# Mutations at the interface of a minibinder and a PTS EIIA domain

The target was a PTS EIIA type-2 domain-containing protein from Pseudomonadota.

Target sequence: MLLSEFLSPDRVLAGVKASGKKQILQFLTELAAEHTQLDAHDLMDTLLAREKLGSTGVGHGVAIPHGKNEALQELIGFFVLLERPVPFDAIDQEPVDLIFLLLAPTTAGAQHLKALATISRLMRDESVVKRIRNATQADAIYALLTDPDITS

Starting binder sequence: SSLSPEERRRLYREIRREQRRFKREVKRIYRKYGAPVPEELLEVPVPFPELLKDLELPGMPEEIFRELKRELEKASERTMRVQERLWAALN

Computed backbone of the complex, before any changes:
């Protein structure tokens, strides 16, 4: 599975300012609502319900907030590089600057899991993560995230 | 909040131990049946209750599915109280 299957250049953002976990989640829901016409409040409820089961801050400055919605027809991803790392209650208790939001149809099943695994594997690659943080521009970040030569 | 930084670190370590334990069980179960481990199960950043909902991958043998499901149910039970304590302390 390639990230280009659910990520597009207009859904990659860099230099985003935030002060904490709730502000980030609210920003993500508003961003997703703009692209999907879904209700931002319903998306926030979904993301908070997911966080309650355990933080989506997976370590090493990465968070992968995710959830399902009945109105979606396909997977949709958003990538955000924050200007500065912020607290996110991550499993390693380090602040987060790399955020990958994944929204899925309630019917996605195994595709939802495969997408999350693909995102997680890429975000654990220290060389890729370093290149993303150094790129600082959204179009360069999109190219790194979707480069087939980097995908492994 | 109601937990000290040291108590929070201890709870996070318990969650990470259970995540590592589950990865070992995935490898053990697939090895037992002579099947290659799907990397999706080793790379998944979802809590155990959510993984249960999506566990059945295309082509997964029924015997492996049943054993994985049982291990996920155990892992979910072991971590549920820890996650509830963390959530309450942070919110």
């Amino acid at each position: 599975m390639l990230l280009s299957e659910f990520l597009s250049p207009d859904r990659v953002l860099a230099g985003v300012k935030a002060s904490g976990k709730k502000q980030i989640l609210q920003f993500l829901t508003e961003l997703a609502a703009e692209h999907t016409q879904l209700d931002a409040h319903d998306l926030m409820d979904t993301l908070l319900a997911r966080e309650k089961l355990g933080s989506t801050g997976v370590g090493h400055g990465v968070a992968i907030p995710h959830g399902k919605n009945e109105a979606l027809q396909e997977l949709i991803g958003f990538f955000v590089l924050l200007e500065r790392p912020v607290p996110f209650d991550a499993i390693d208790q380090e602040p987060v600057d790399l955020i990958f939001l994944l929204l899925a149809p309630t019917t996605a099943g195994a595709q939802h899991l495969k997408a999350l695994a693909t995102i997680s594997r890429l975000m654990r690659d220290e060389s890729v993560v370093k290149r993303i943080r150094n790129a600082t521009q959204a179009d360069a970040i999109y190219a790194l995230l979707t480069d087939p030569d980097i995908t492994s | 909040s109601s937990l000290s930084p040291e108590e929070r670190r201890r709870l996070y370590r318990e969650i990470r131990r259970e995540q590592r334990r589950f990865k070992r069980e995935v490898k053990r179960i697939y090895r037992k049946y002579g099947a290659p481990v799907p990397e999706e199960l080793l790379e998944v950043p979802v809590p155990f209750p959510e993984l249960l909902k999506d566990l059945e991958l295309p082509g997964m043998p029924e015997e492996i599915f049943r054993e994985l499901k049982r291990e996920l149910e155990k892992a979910s039970e072991r971590t549920m109280r820890v996650q509830e304590r963390l959530w309450a302390a942070l919110n």

All structures and binding outcomes reported here came from computation, not experiment.

## Binder helices 2 and 3

The first design, L42A+E50D, had no appreciable effect on predicted binding, and the starting binder remained the incumbent. Binder L42 had only grazed target R124, and alanine made no lasting contact. At binder position 50, the shorter acid traded packing on target L53 for a salt bridge with target R50, while binder P47 also lost target L53. These changes may have offset one another.

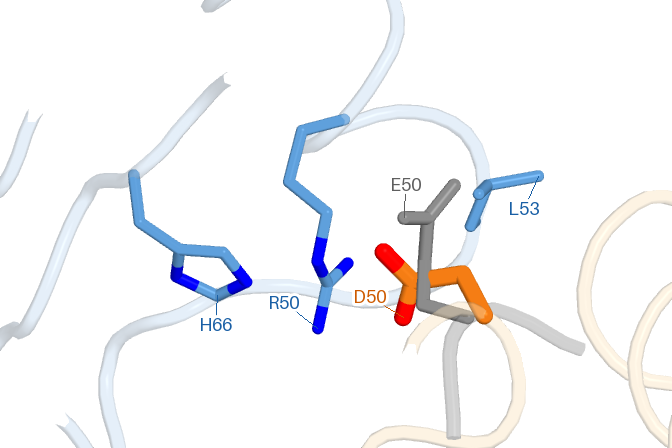
E50D near target R50, L53 and H66, with the old side chain in gray, the new one in orange and target residues in blue. Dashes in these pictures mark polar contacts in a single prediction; the discussion ignores those that don't recur across predictions.

Introducing E43W into the incumbent improved its predicted grip on the target, and the mutation was carried forward. The glutamate, on helix 2, had rested against target A117 and formed a salt bridge with target R124. Tryptophan kept the backbone hydrogen bond to target S120 and lay across target A117, S120, R121 and R124. Arginines offer aliphatic stems and flat guanidinium groups, so this helical surface probably suited a broad ring better than an ion pair.

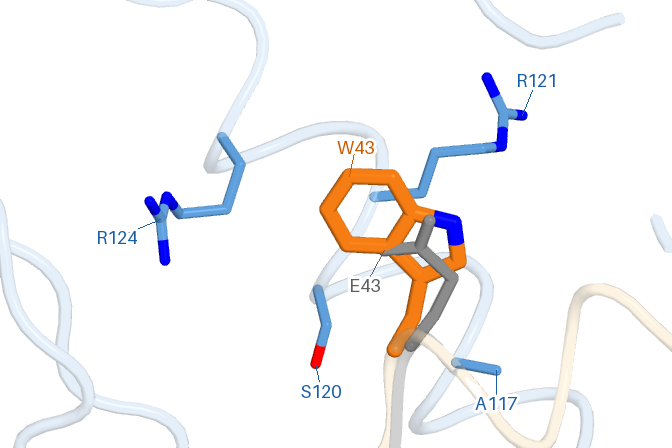
E43W with target A117, S120, R121 and R124.

## Binder helix 4 and the loop after helix 3

Predicted affinity after L57A+Q83N stood above that of the incumbent, and both mutations were kept. Binder loop position 57 was marginal to the interface before and after. On helix 4, glutamine had simply leaned on target L53, whereas asparagine also hydrogen-bonded to that residue's backbone and contacted target G54. The shorter amide was the likelier source of the gain, although neither mutation was tested alone.

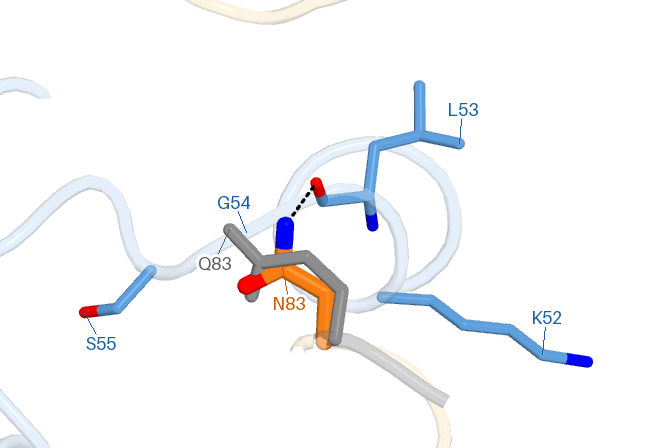
Q83N with target K52, L53, G54 and S55.

As for N83F, the binder was predicted to bind far worse, and the mutation was dropped. Phenylalanine, lacking a polar group, lost the hydrogen bond and the contact with target G54, and only brushed target L53. Further along helix 4, binder W87 lost target E51 and binder L90 lost target D89. This suggested that the target's exposed backbone favored a compact hydrogen-bonding partner over hydrophobic bulk.

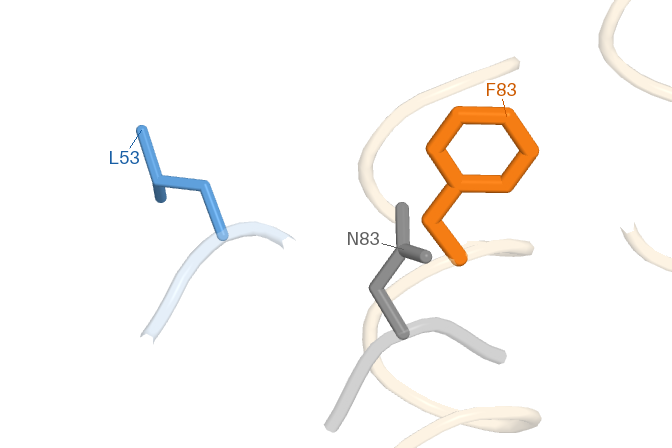
N83F beside target L53, with the old binder superimposed on the new pose.

## Contacts around target L113 and D89

The E40K design was computed to be detrimental to binding and was not retained. Binder E40, on helix 2, had lain against target L113 and K114, but lysine kept only the first contact. Placing a positive charge near target K114 plausibly caused repulsion.

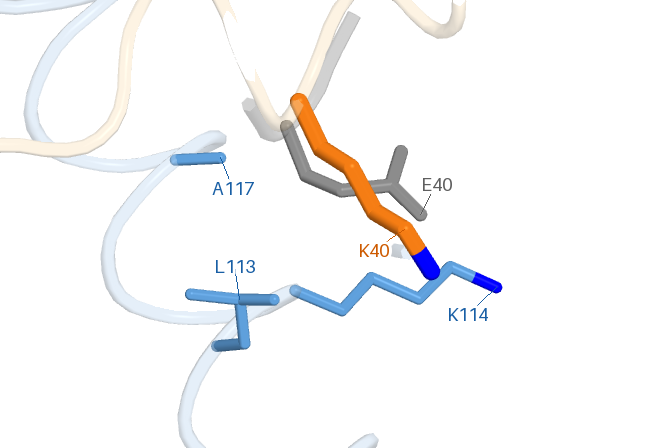
E40K with target L113, K114 and A117.

With L90K in place, the binder was predicted to underperform the incumbent, so leucine stayed. This helix 4 residue had packed against target D89, and lysine formed a salt bridge there instead. Contacts also changed in both directions elsewhere, including loss of the hydrogen bond from binder Y12 to the backbone of target D89. Charged groups must shed water to pair, and the new bridge may not have repaid that cost and the lost packing.

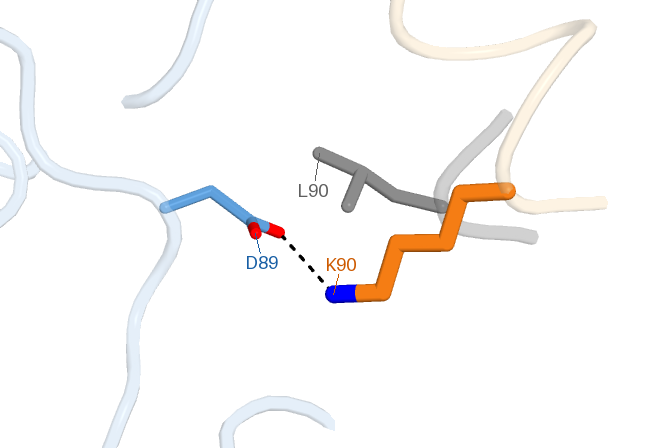
L90K beside target D89.

E40A+A57V had a strongly unfavorable effect on predicted binding, and neither mutation was kept. Alanine at binder position 40 gave up target L113 and K114 and scarcely reached target A117, while the loop valine settled against target A110. Binder V44 also lost target L113. Removal of the glutamate was a plausible cause, consistent with E40K, but the paired mutations could not be separated.

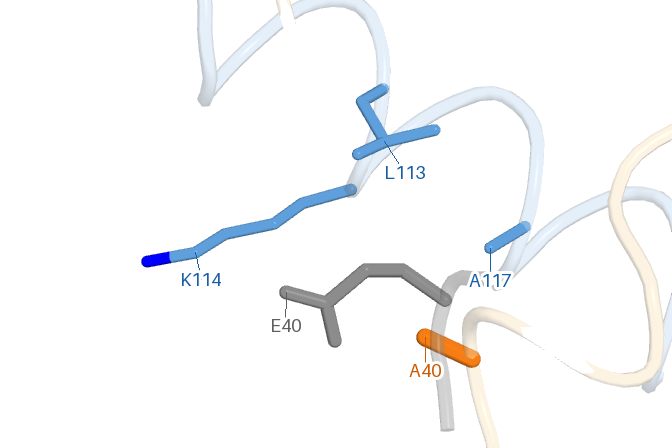
E40A with target L113, K114 and A117.

## The target helix around A117

Adding V44A to the incumbent tightened its modelled hold on the target, and this design became the incumbent. The valine on helix 2 had contacted target L113 and L116, whereas alanine sat against target A117. The smaller side chain may have let the two helices fit together more closely. Alanine also favors helical structure more than β-branched valine does, which could have contributed.

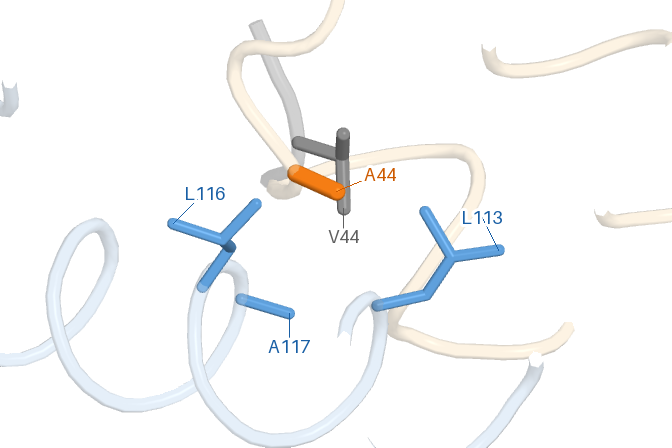
V44A with target L113, L116 and A117.

Computed affinity after W43L+W87Y fell below that of the incumbent, which kept both tryptophans. Leucine at binder position 43 still reached target A117, R121 and R124, but no longer packed against target S120, although the backbone hydrogen bond survived. Tyrosine at binder position 87 met target E51 and K52, as tryptophan had. Both replacements offered less surface, and either could have caused the decline.

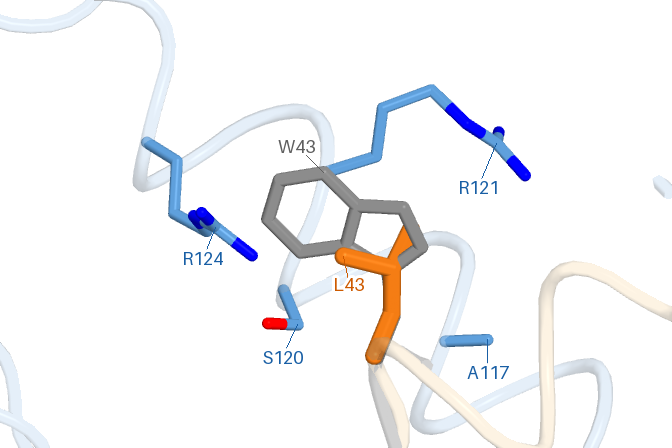
W43L with target A117, S120, R121 and R124.

In the case of W43D, the binder ended up with weaker predicted binding, and the incumbent stood. Aspartate restored the salt bridge with target R124 and kept the contact with target A117, but gave up packing against target S120, R121 and R124. Both acidic residues had now fared worse than tryptophan, supporting the inference that covering this patch mattered more than complementing its charge.

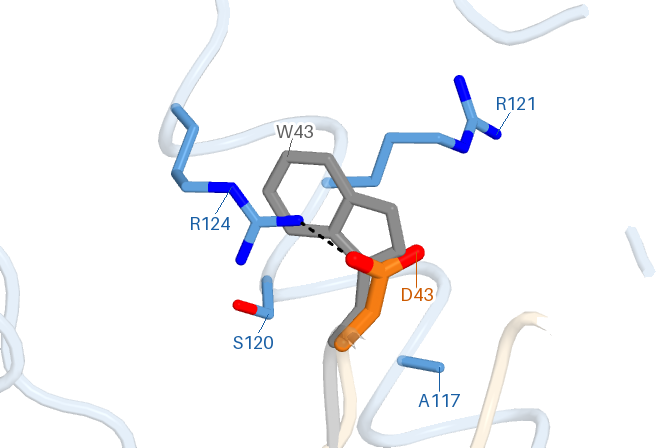
W43D with target A117, S120, R121 and R124.

## The target surface around V58

The predicted verdict on P47F+N83A was strongly detrimental, and the design was discarded. The binder's loop proline had rested on target R50 and L53, whereas phenylalanine reached target V58 and I91 in a shifted pose. Alanine at binder position 83 lost the hydrogen bond to target L53, and binder Y12 lost target D89, I91 and Q93. The result echoed N83F, although replacing a rigid loop proline could also have been responsible.

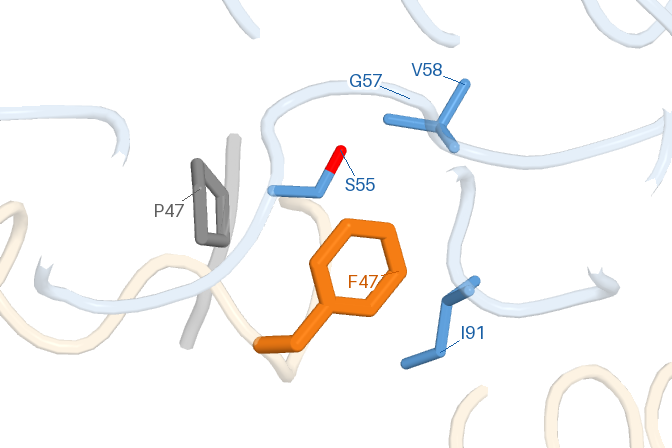
P47F near target S55, G57, V58 and I91, with the old binder superimposed on the new pose.

Carrying P45F+L90Y, the binder was expected to fall far short of the incumbent, and neither mutation was adopted. Binder P45, on helix 2, had contacted target V58, I64 and L116 and made a backbone hydrogen bond to target R50. Phenylalanine kept target V58 and I64 and added target H66 and S120, but lost the other interactions. Tyrosine at binder position 90 kept target D89 and added target K21. The contacts did not readily explain so large a decline, though either ring may have fitted poorly.

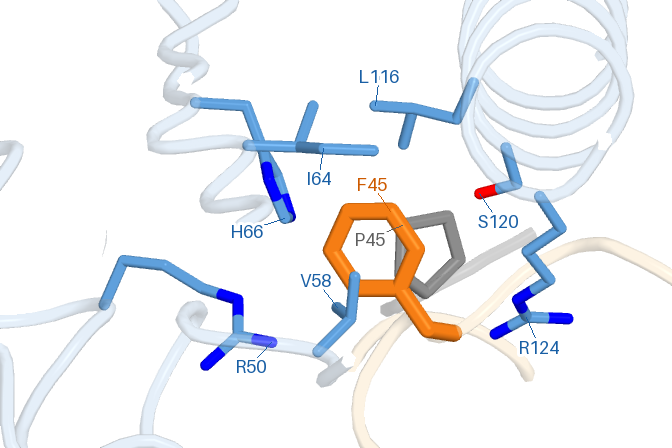
P45F with target R50, V58, I64, H66, L116, S120 and R124.

P45L+A57I was favorable for predicted binding and gave the new incumbent. The pose shifted, and leucine at binder position 45 lay against target L113 in place of the proline's partners. Binder position 57 had no stable target contact before or after. Elsewhere, binder L41 gained target L113, binder Y12 gained target A90, and binder E40 left target L113 and K114 to form a salt bridge with target R121. The benefit may have come from this wider rearrangement and could not be assigned to either mutation.

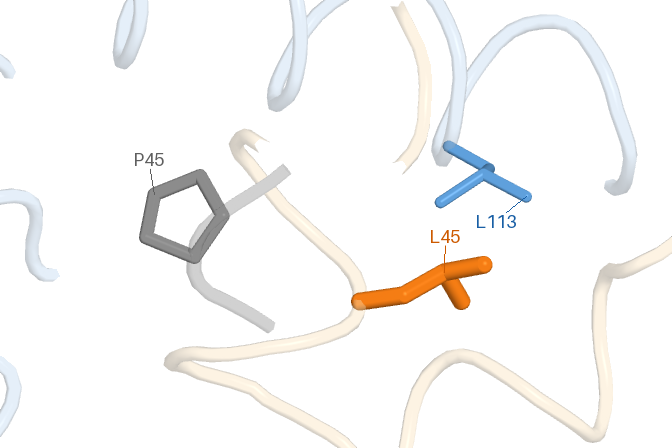
P45L beside target L113, with the old binder superimposed on the new pose.

## Binder helix 1 and the loops flanking helix 3

Making I15A+L55A in the incumbent loosened its predicted grip, so both larger residues were retained. Binder I15, on helix 1, had packed against target I91, and binder L55, in a loop, against target L113. Each alanine hardly reached its partner, and the pose moved, with binder W43 losing target A117. Reduced hydrophobic contact at either or both sites probably accounted for the result.

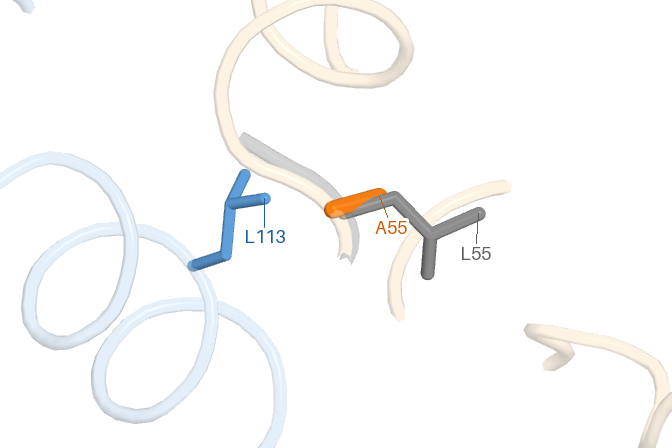
L55A beside target L113.

Modelled affinity after Y12H+F48Y lay far below that of the incumbent, and the design was rejected. Binder Y12 had spanned target D89, A90, I91 and Q93, whereas histidine hydrogen-bonded to target D89 but lost target A90 and I91. Binder loop residue F48 had nestled among target T56, V58, I64 and H66, while tyrosine lay against target L53 in an altered pose. The added hydroxyl may have been poorly tolerated in that partly nonpolar site, but the smaller ring at binder position 12 could also have contributed.

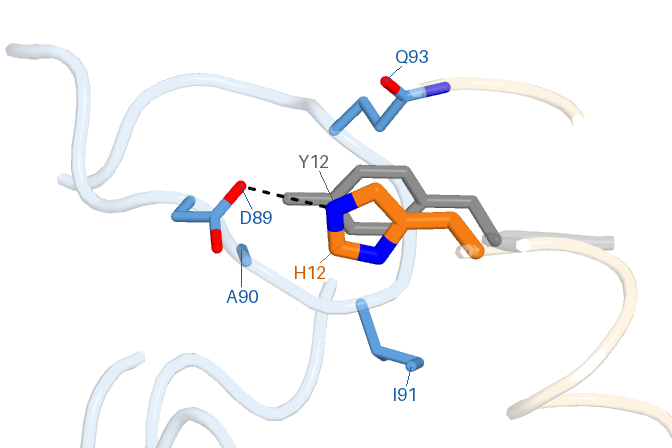
Y12H with target D89, A90, I91 and Q93.

## The interface as a whole

The best design carried E43W+V44A+P45L+L57I+Q83N. It was predicted to bind far better than the starting binder, and its interface was modelled with confidence.

Final binder sequence: SSLSPEERRRLYREIRREQRRFKREVKRIYRKYGAPVPEELLWALVPFPELLKDLEIPGMPEEIFRELKRELEKASERTMRVNERLWAALN

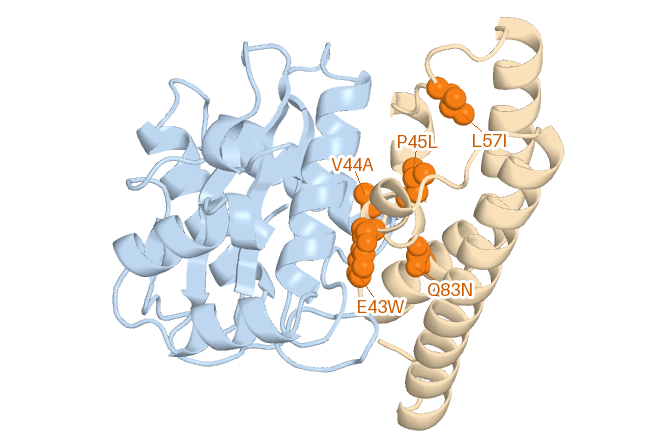
The final complex, with the target in pale blue, the binder in pale orange and side chains that differ from the start as orange spheres.

Along the target helix bearing L113 to R124, the predictions favored a broad aromatic residue at binder position 43, a small one at position 44 and glutamate at position 40. Against the backbone of target L53 they favored a short amide at binder position 83, and beside target D89 they preferred leucine to lysine at binder position 90. Each preference had support from a single mutation, although all were tested before the pose shift that accompanied P45L+A57I.

Less direct evidence, from paired mutations, favored binder Y12 and I15 over the target loop around I91, binder F48 against target V58 and I64, and binder L45 and L55 around target L113. It was also consistent with keeping the binder's loop proline P47 and its W87, which covered target E51 and K52.

The predictions argued against an acid at binder position 43, lysine at positions 40 and 90, and loss of the amide at position 83. More tentatively, they disfavored phenylalanine at binder positions 45 and 47 and alanine at positions 15 and 55. A nearby target charge was not sufficient reason to supply its opposite, since at binder positions 43 and 90 nonpolar packing was predicted to serve better than a salt bridge.